# Mutating a minibinder against peptide-methionine (R)-S-oxide reductase

The starting design is a helical minibinder of 85 residues that rests its second, third and fourth helices against loops and strands of peptide-methionine (R)-S-oxide reductase, an enzyme that repairs oxidized methionine. All structures and binding outcomes here are computer predictions, not measurements.

Target: MTNLSESEKSILVDSGTESPFSGKYNKFFDKGTYVCKACEAQLFESNFKFDSHCGWPSFDDAIKGSVIKRRDTSLGRIRTEIICVQCEGHLGHVFEGENYTEKNTRYCVNSLSLKFIPTL

Starting design: MRLTFKDVFNILEKALKEGKLTLEFFKEVNELINKYGEGSELANFDIQIDWALQMLEKHPDKYEEFAKNFSKFMESQREILKRLQ

Here is the predicted structure of the unmutated complex.
């Protein structure tokens, strides 16, 4: 059973954004699965991860059915928030059309929303 | 008129150099992006502005940490800018 720290709650519950380059998964590319820090639902595989050089972990795909996309107008313009389907915890945002990979999609995710499970 | 990656980068870099990274400044940049921004090229700045607005409003006492992390972000965007041109 994993207790959420106050920083983790500020992201998952309060929809915050972690400081750039502060997250432990920002420059991390080990093989395994990323699960929701709050509920442990499987969200991303390591082979979806790529380096966007933006300061936050980036994935070009999500495990099928694992995230919900929801409209976010908090900055006064439309962005697409992604949340965990199981617990509705805030994960980050998804962007299209940036051409980082051929999937042309970037799930930009807070490390504090994630827990890594290595592949043995 | 369209606000480009380079336009936003230059606005932010000037404020960093002048030490004027205030809540009011980031609100103004956000309004400029709302008026003149298009497409995905500003996505990294969207995330950064979201973070800056939250930190400066909720934790103004941690300004030194904020400024240090903002400077790191700007260095990463400078590398992207070099690759674009």
């Amino acid at each position: 059973m994993t207790n959420l720290s106050e920083s983790e709650k500020s992201i998952l519950v309060d929809s915050g954004t972690e400081s750039p380059f502060s997250g432990k998964y920002n420059k991390f590319f080990d093989k395994g699965t990323y699960v929701c820090k709050a509920c442990e639902a499987q969200l991303f595989e390591s082979n979806f991860k790529f380096d966007s050089h933006c300061g936050w972990p980036s994935f070009d795909d999500a495990i099928k059915g694992s995230v919900i996309k929801r409209r976010d107008t908090s900055l006064g313009r439309i962005r697409t928030e992604i949340i965990c389907v199981q617990c509705e915890g805030h994960l980050g945002h998804v962007f299209e059309g940036e051409n980082y990979t051929e999937k042309n999609t970037r799930y930009c995710v807070n490390s504090l929303s994630l827990k890594f499970i290595p592949t043995l | 008129m369209r606000l480009t990656f380079k336009d936003v980068f230059n606005i932010l870099e000037k404020a960093l150099k002048e030490g004027k990274l205030t809540l009011e400044f980031f609100k103004e940049v956000n309004e400029l992006i709302n008026k003149y921004g298009e497409g995905s090229e500003l996505a990294n700045f969207d995330i950064q502005i979201d973070w800056a607005l939250q930190m400066l409003e909720k934790h103004p006492d941690k300004y030194e940490e904020f400024a240090k992390n903002f400077s790191k972000f700007m260095e990463s965007q400078r590398e992207i800018l070099k690759r674009l041109q």

On binder helix 2, N30, I33 and N34 meet the target's L75–R77 loop. Helix 3 sets N44, D46 and D50 against target R106, R77 and R79 respectively, I47 against target W56, F95 and C108, and W51 and Q54 along the target's G16–P20 stretch. From helix 4, K72, F73 and S76 cover target P20, F21 and W56. Every mutation is made in the binder, on the current lead, which at first is this design.

1. What does D46S/N69H do? Predicted binding is essentially unchanged, and the starting design stays the current lead. Binder S46 offers a hydrogen bond to target R77 in place of a salt bridge and no longer touches target R79. On helix 4, H69 lies against target S19, P20 and S22 and hydrogen-bonds to the P20 backbone, where N69 hardly reached. A loss and a gain may cancel, or both may be small.

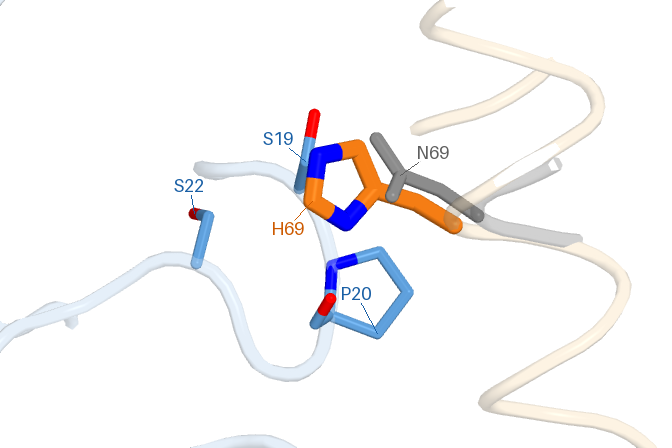
N69H beside target S19, P20 and S22, with the old side chain gray, the new one orange and target residues blue. These views use one predicted model apiece and draw its polar contacts as dashes; a bond that most other predictions lack is treated as absent in the text.

2. How does N30G/D46G fare? Predicted binding is greatly reduced. The binder cannot be placed reliably, so there are no new contacts to read. Glycine removes the side chains that hydrogen-bonded to the target's L75–R77 loop and paired with the charge of R77. It also tends to loosen helices, so lost contacts and a less stable fold are both plausible causes.

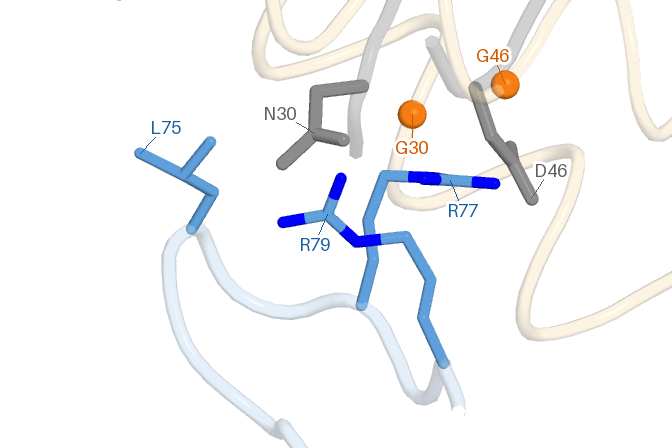
N30G/D46G with target L75, R77 and R79.

3. What follows from N30V/F73A? The pair is predicted to be harmful. Binder V30 still touches target L75 but makes none of the hydrogen bonds of N30. On helix 4, the small A73 keeps target P20 and falls short of target W56, which the phenyl ring reached. Either loss could be responsible, and new hydrogen bonds elsewhere to target Y100 and H53 apparently do not compensate.

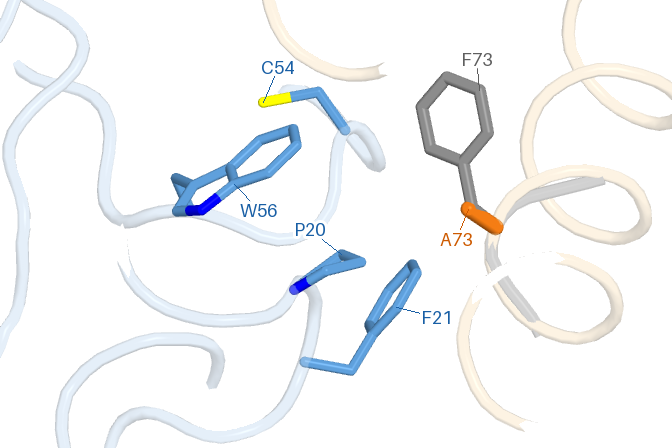
F73A among target P20, F21, C54 and W56.

4. What about D46F/I47L, adjacent on helix 3? This design is expected to reduce affinity sharply, and no dependable bound structure emerges. Phenylalanine cannot form the salt bridge to target R77, while leucine branches differently from isoleucine and may fit less well against target W56, F95 and C108. The two effects cannot be separated.

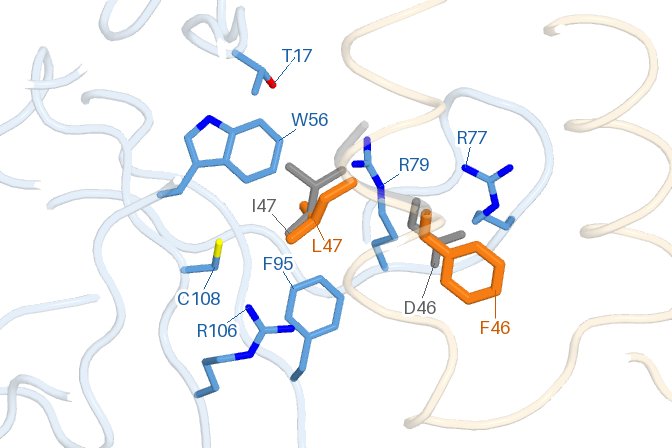
D46F/I47L with target W56, R77, R79, F95 and C108.

5. Does N34L alone make a difference? Yes, the predicted effect is negative. On helix 2, N34 hydrogen-bonded to target R77 and the backbone of target L75, whereas L34 only leans on target G76 and R77. Since the side chains are similar in size, this loop seems to prefer a polar partner.

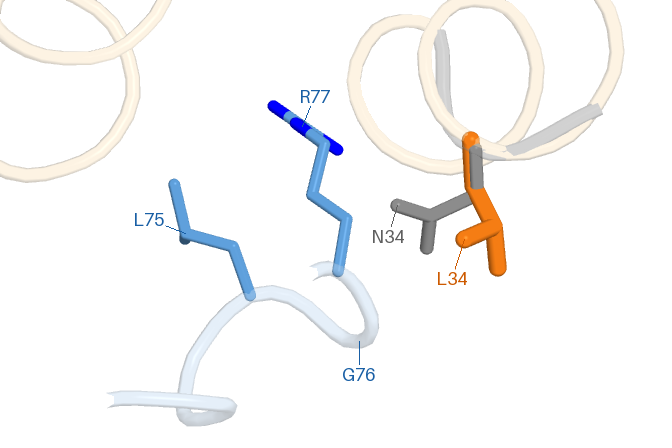
N34L next to target L75, G76 and R77.

6. How does N30D/I47Y/F73V/R83W compare? It is far inferior by the score, with no trustworthy placement on the target. Binder position 30 loses its side-chain hydrogen-bond donor, 47 grows beside target W56 and F95, 73 loses its ring, and 83 gains bulk near target H53. Any of these could contribute.

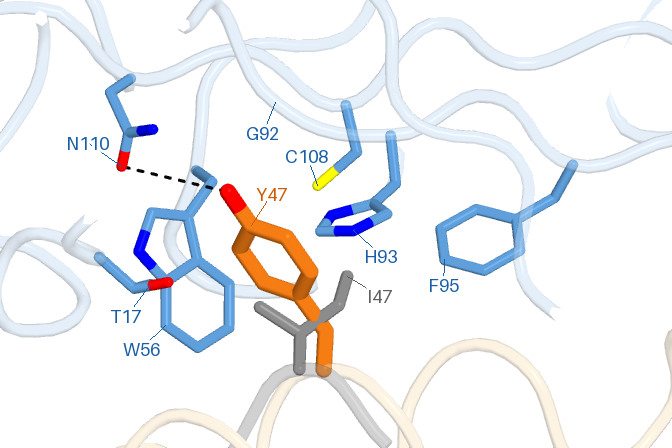
I47Y amid target T17, W56, H93, F95 and C108.

7. What happens with N69Y? Predicted binding is improved, and this design becomes the current lead. Binder N69 only grazed target S19 and P20, while the tyrosine rests against both and against target S22. A broad ring probably fills spare room between helix 4 and this loop, outweighing the lost hydrogen bond from binder Q54 to the target T17 backbone. Histidine made similar contacts in design 1, where D46S may have masked a benefit.

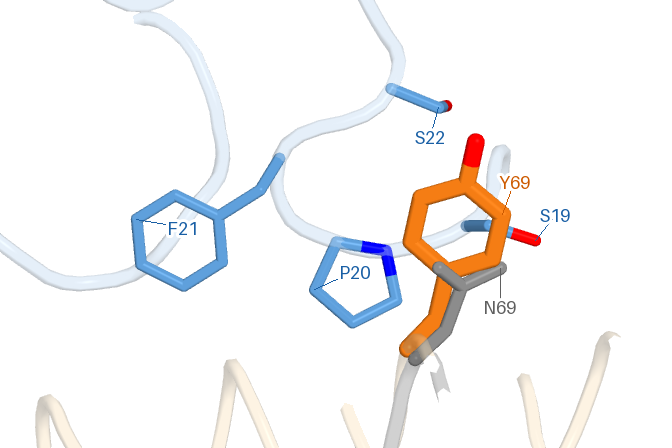
N69Y alongside target S19, P20, F21 and S22.

8. With Y69 in place, what does I33R/F73Y bring? The predicted effect is strongly negative. Binder R33 touches target R77 as the isoleucine did, but puts one positive charge close to another. Binder Y73 contacts target P20 and F21 and no longer W56. Repulsion is a likely cause, though the lost aromatic contact may matter too.

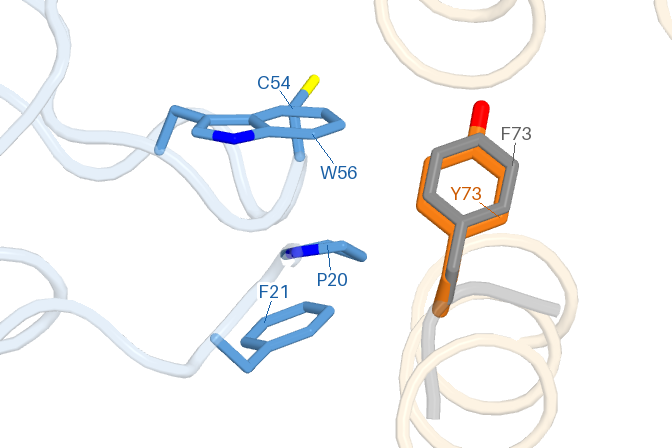
F73Y with target P20, F21, C54 and W56.

9. Does M55F/M74I change anything? It is predicted to be helpful, and both mutations join the current lead. Neither methionine had a lasting contact with the target. Now F55 on helix 3 just brushes target S19, and I74 on helix 4 still has no steady partner there. The contacts do not explain the gain, which might come from packing within the binder.

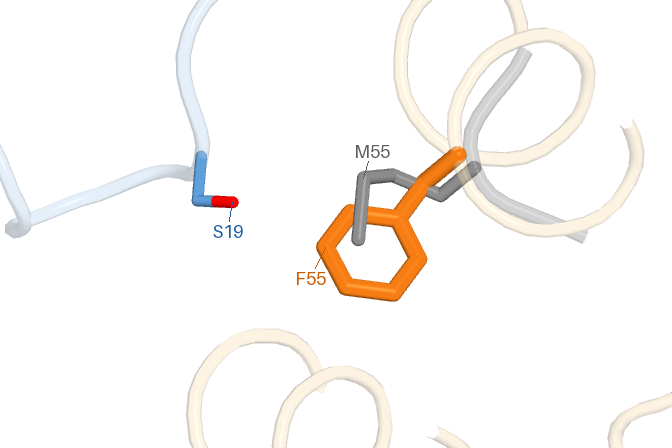
M55F near target S19.

10. What is the effect of N44D/Q48A on helix 3? Predicted binding is reduced by a wide margin. Binder D44 turns a hydrogen bond with target R106 into a salt bridge and touches target C54, while position 48 stays at the fringe of target W56. That looks attractive locally, but binder N30 loses its contacts with target L75 and its backbone hydrogen bond to target R77. Perhaps the binder shifts at the expense of helix 2.

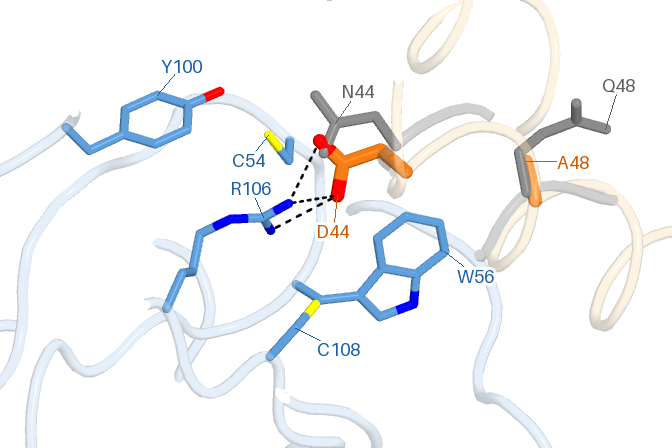
N44D/Q48A with target C54, W56, Y100 and R106.

11. Where does I47W/F55Q stand? It is inferior to the current lead by the score. Binder W47 keeps the partners of I47, adds target T17, G92, V109 and N110, and hydrogen-bonds to target H93. Meanwhile Q55 loses the light touch on target S19, and binder D50 stops packing against target R79. The tryptophan may crowd the site, or F55 may be missed; more contacts need not mean a better design.

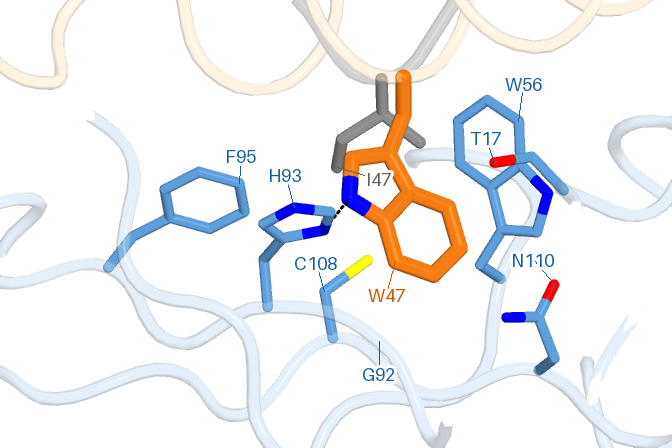
I47W surrounded by target T17, W56, H93, F95 and C108.

12. And N44D by itself? It is predicted to be very harmful, and the binder finds no convincing position. This isolates the mutation, which can therefore account for design 10 without Q48A. Although target R106 is positive, the site appears to prefer a neutral amide, possibly because a carboxylate is costlier to remove from water.

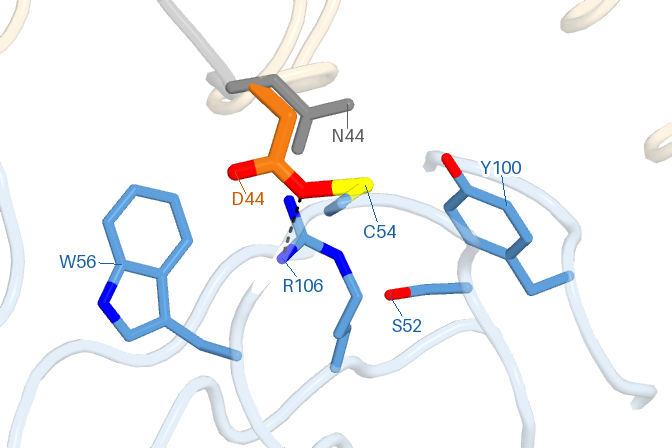
N44D near target S52, C54, W56, Y100 and R106.

13. What if the pairing is N44D/Q48L? Predicted binding is again greatly reduced. Binder L48 only skims target P20 and W56. As in design 10, D44 forms the salt bridge with target R106 while binder N30 lets go of target L75. With glutamine, alanine or leucine at position 48 the result is similar, which points to D44.

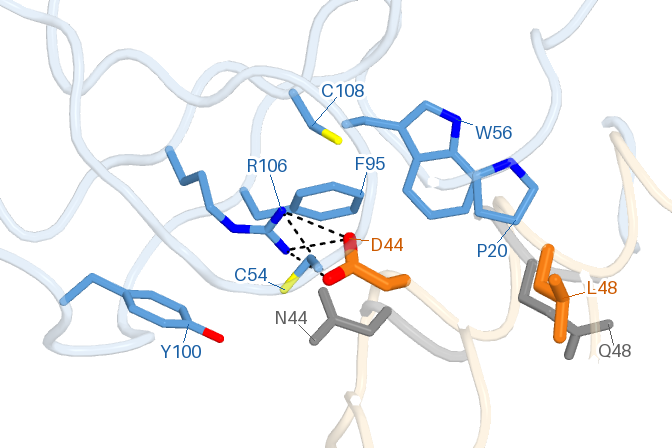
N44D/Q48L with target P20, C54, W56 and R106.

14. How does N30E play out? It is expected to reduce affinity substantially. Binder E30 still touches target L75, but the hydrogen bonds to that residue's backbone and to target R77 are gone, and the glutamate forms no salt bridge in return. The shorter asparagine, which both donates and accepts hydrogen bonds, seems to match this loop better than an opposite charge does.

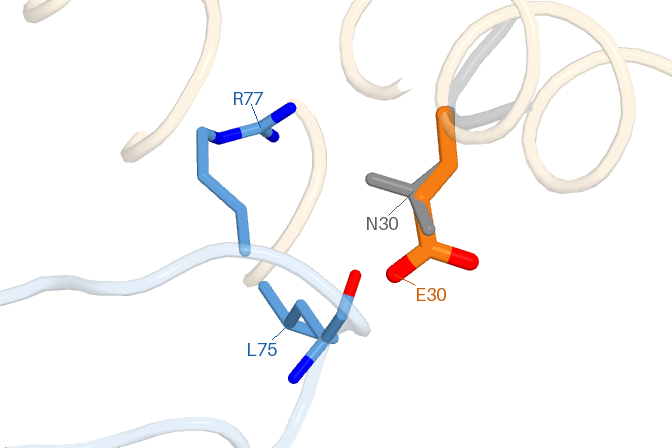
N30E beside target L75 and R77.

15. What comes of I33P/F55L/K58H/R83M? The predicted effect is heavily negative, and the bound arrangement is too uncertain to interpret. Binder positions 55, 58 and 83 had only glancing contacts, whereas I33 lay against target R77. Proline is the natural suspect because it can disrupt helix 2 between N30 and N34, but it is not tested alone.

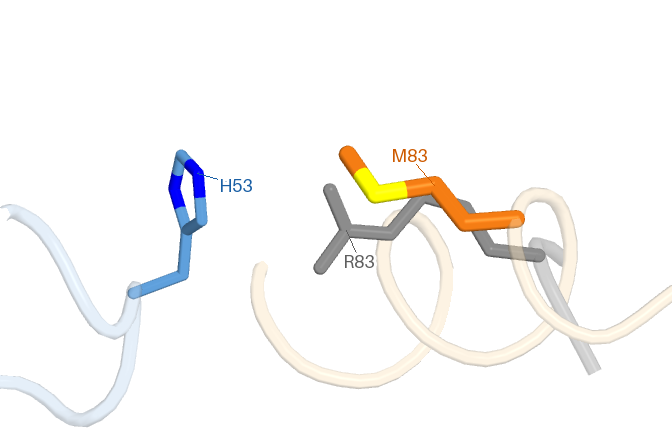
R83M next to target H53.

16. How about N34Y/N44E/Q48V/S76H? This design is far inferior by the score and yields no reliable complex. It replaces binder N34 and N44, both already sensitive to single mutations, and again puts an acid at 44. It also enlarges S76, which sat against target F21 and hydrogen-bonded to the target H53 backbone. The share of each mutation, including Q48V, is unknown.

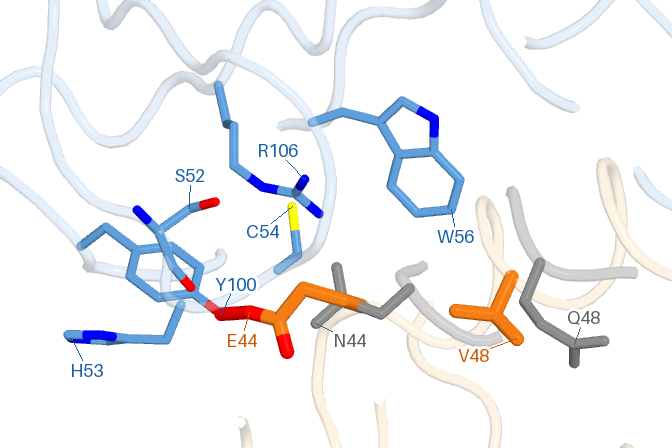
N44E/Q48V with target H53, C54, W56, Y100 and R106.

17. What does L12M/Q48A/K58Q/K72L do? It is expected to enhance affinity, and all four mutations pass into the current lead. Binder L72 rests on target F21 as the lysine did, and a hydrophobic side chain plausibly suits that ring better. A48 remains marginal to target W56, and M12 and Q58 have no consistent target contact. Elsewhere, binder Q54 regains its hydrogen bond to target T17, and D50 leaves target L75. No single mutation can claim the gain.

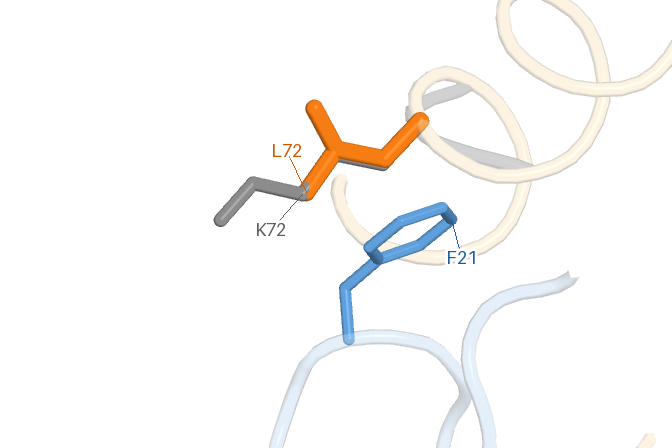
K72L beside target F21.

18. What results from N30V/I33Y/D50H/W51H? The set is predicted to be very harmful and is not kept. Binder V30 lacks the hydrogen bonds of N30, and N34 also loses its hold on the target's L75–R77 loop, although Y33 stays against R77. H50 trades the salt bridge with target R79 for contacts with target G16 and T17, while H51 keeps the partners of W51. The lost polar contacts probably outweigh new ones from binder G37, G39 and L42 to target R77.

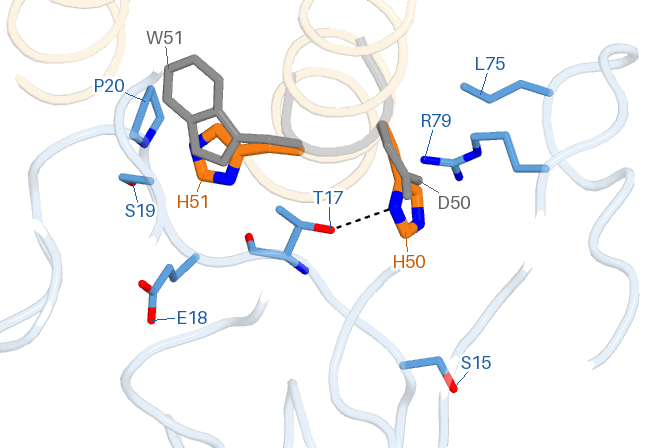
D50H/W51H with target T17, E18, S19, P20 and R79.

The best overall is design 17, which carries L12M/Q48A/M55F/K58Q/N69Y/K72L/M74I. Its predicted binding is greatly improved over the start, and its interface is modelled with confidence.

Final design: MRLTFKDVFNIMEKALKEGKLTLEFFKEVNELINKYGEGSELANFDIAIDWALQFLEQHPDKYEEFAKYFSLFIESQREILKRLQ

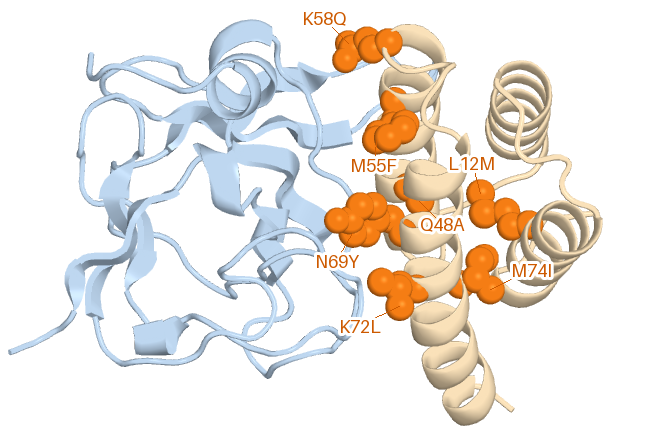
The whole final complex, with the target pale blue, the binder pale orange and side chains that differ from the start as orange spheres.

Against the target's L75–R77 loop, the predictions favor asparagines at binder positions 30 and 34, with hydrophobic I33 between them. Opposite target R106 they favor neutral N44. Single mutations support all three asparagines. The best design also retains acidic D46 and D50 for target R77 and R79, compact I47 for target W56, F95 and C108, and W51 and Q54 along the target's G16–P20 stretch. None of these is tested alone, and serine at 46 appears harmless alongside N69H.

Around the target's S19–S22 loop and W56, the predictions favor aromatic and hydrophobic cover: most clearly binder Y69, and less certainly L72 and F73. They disfavor acids at 30 or 44, despite the nearby target arginines, and leucine at 34. Combined mutations also argue against glycine at 30 and 46, proline or arginine at 33, and large rings at 47.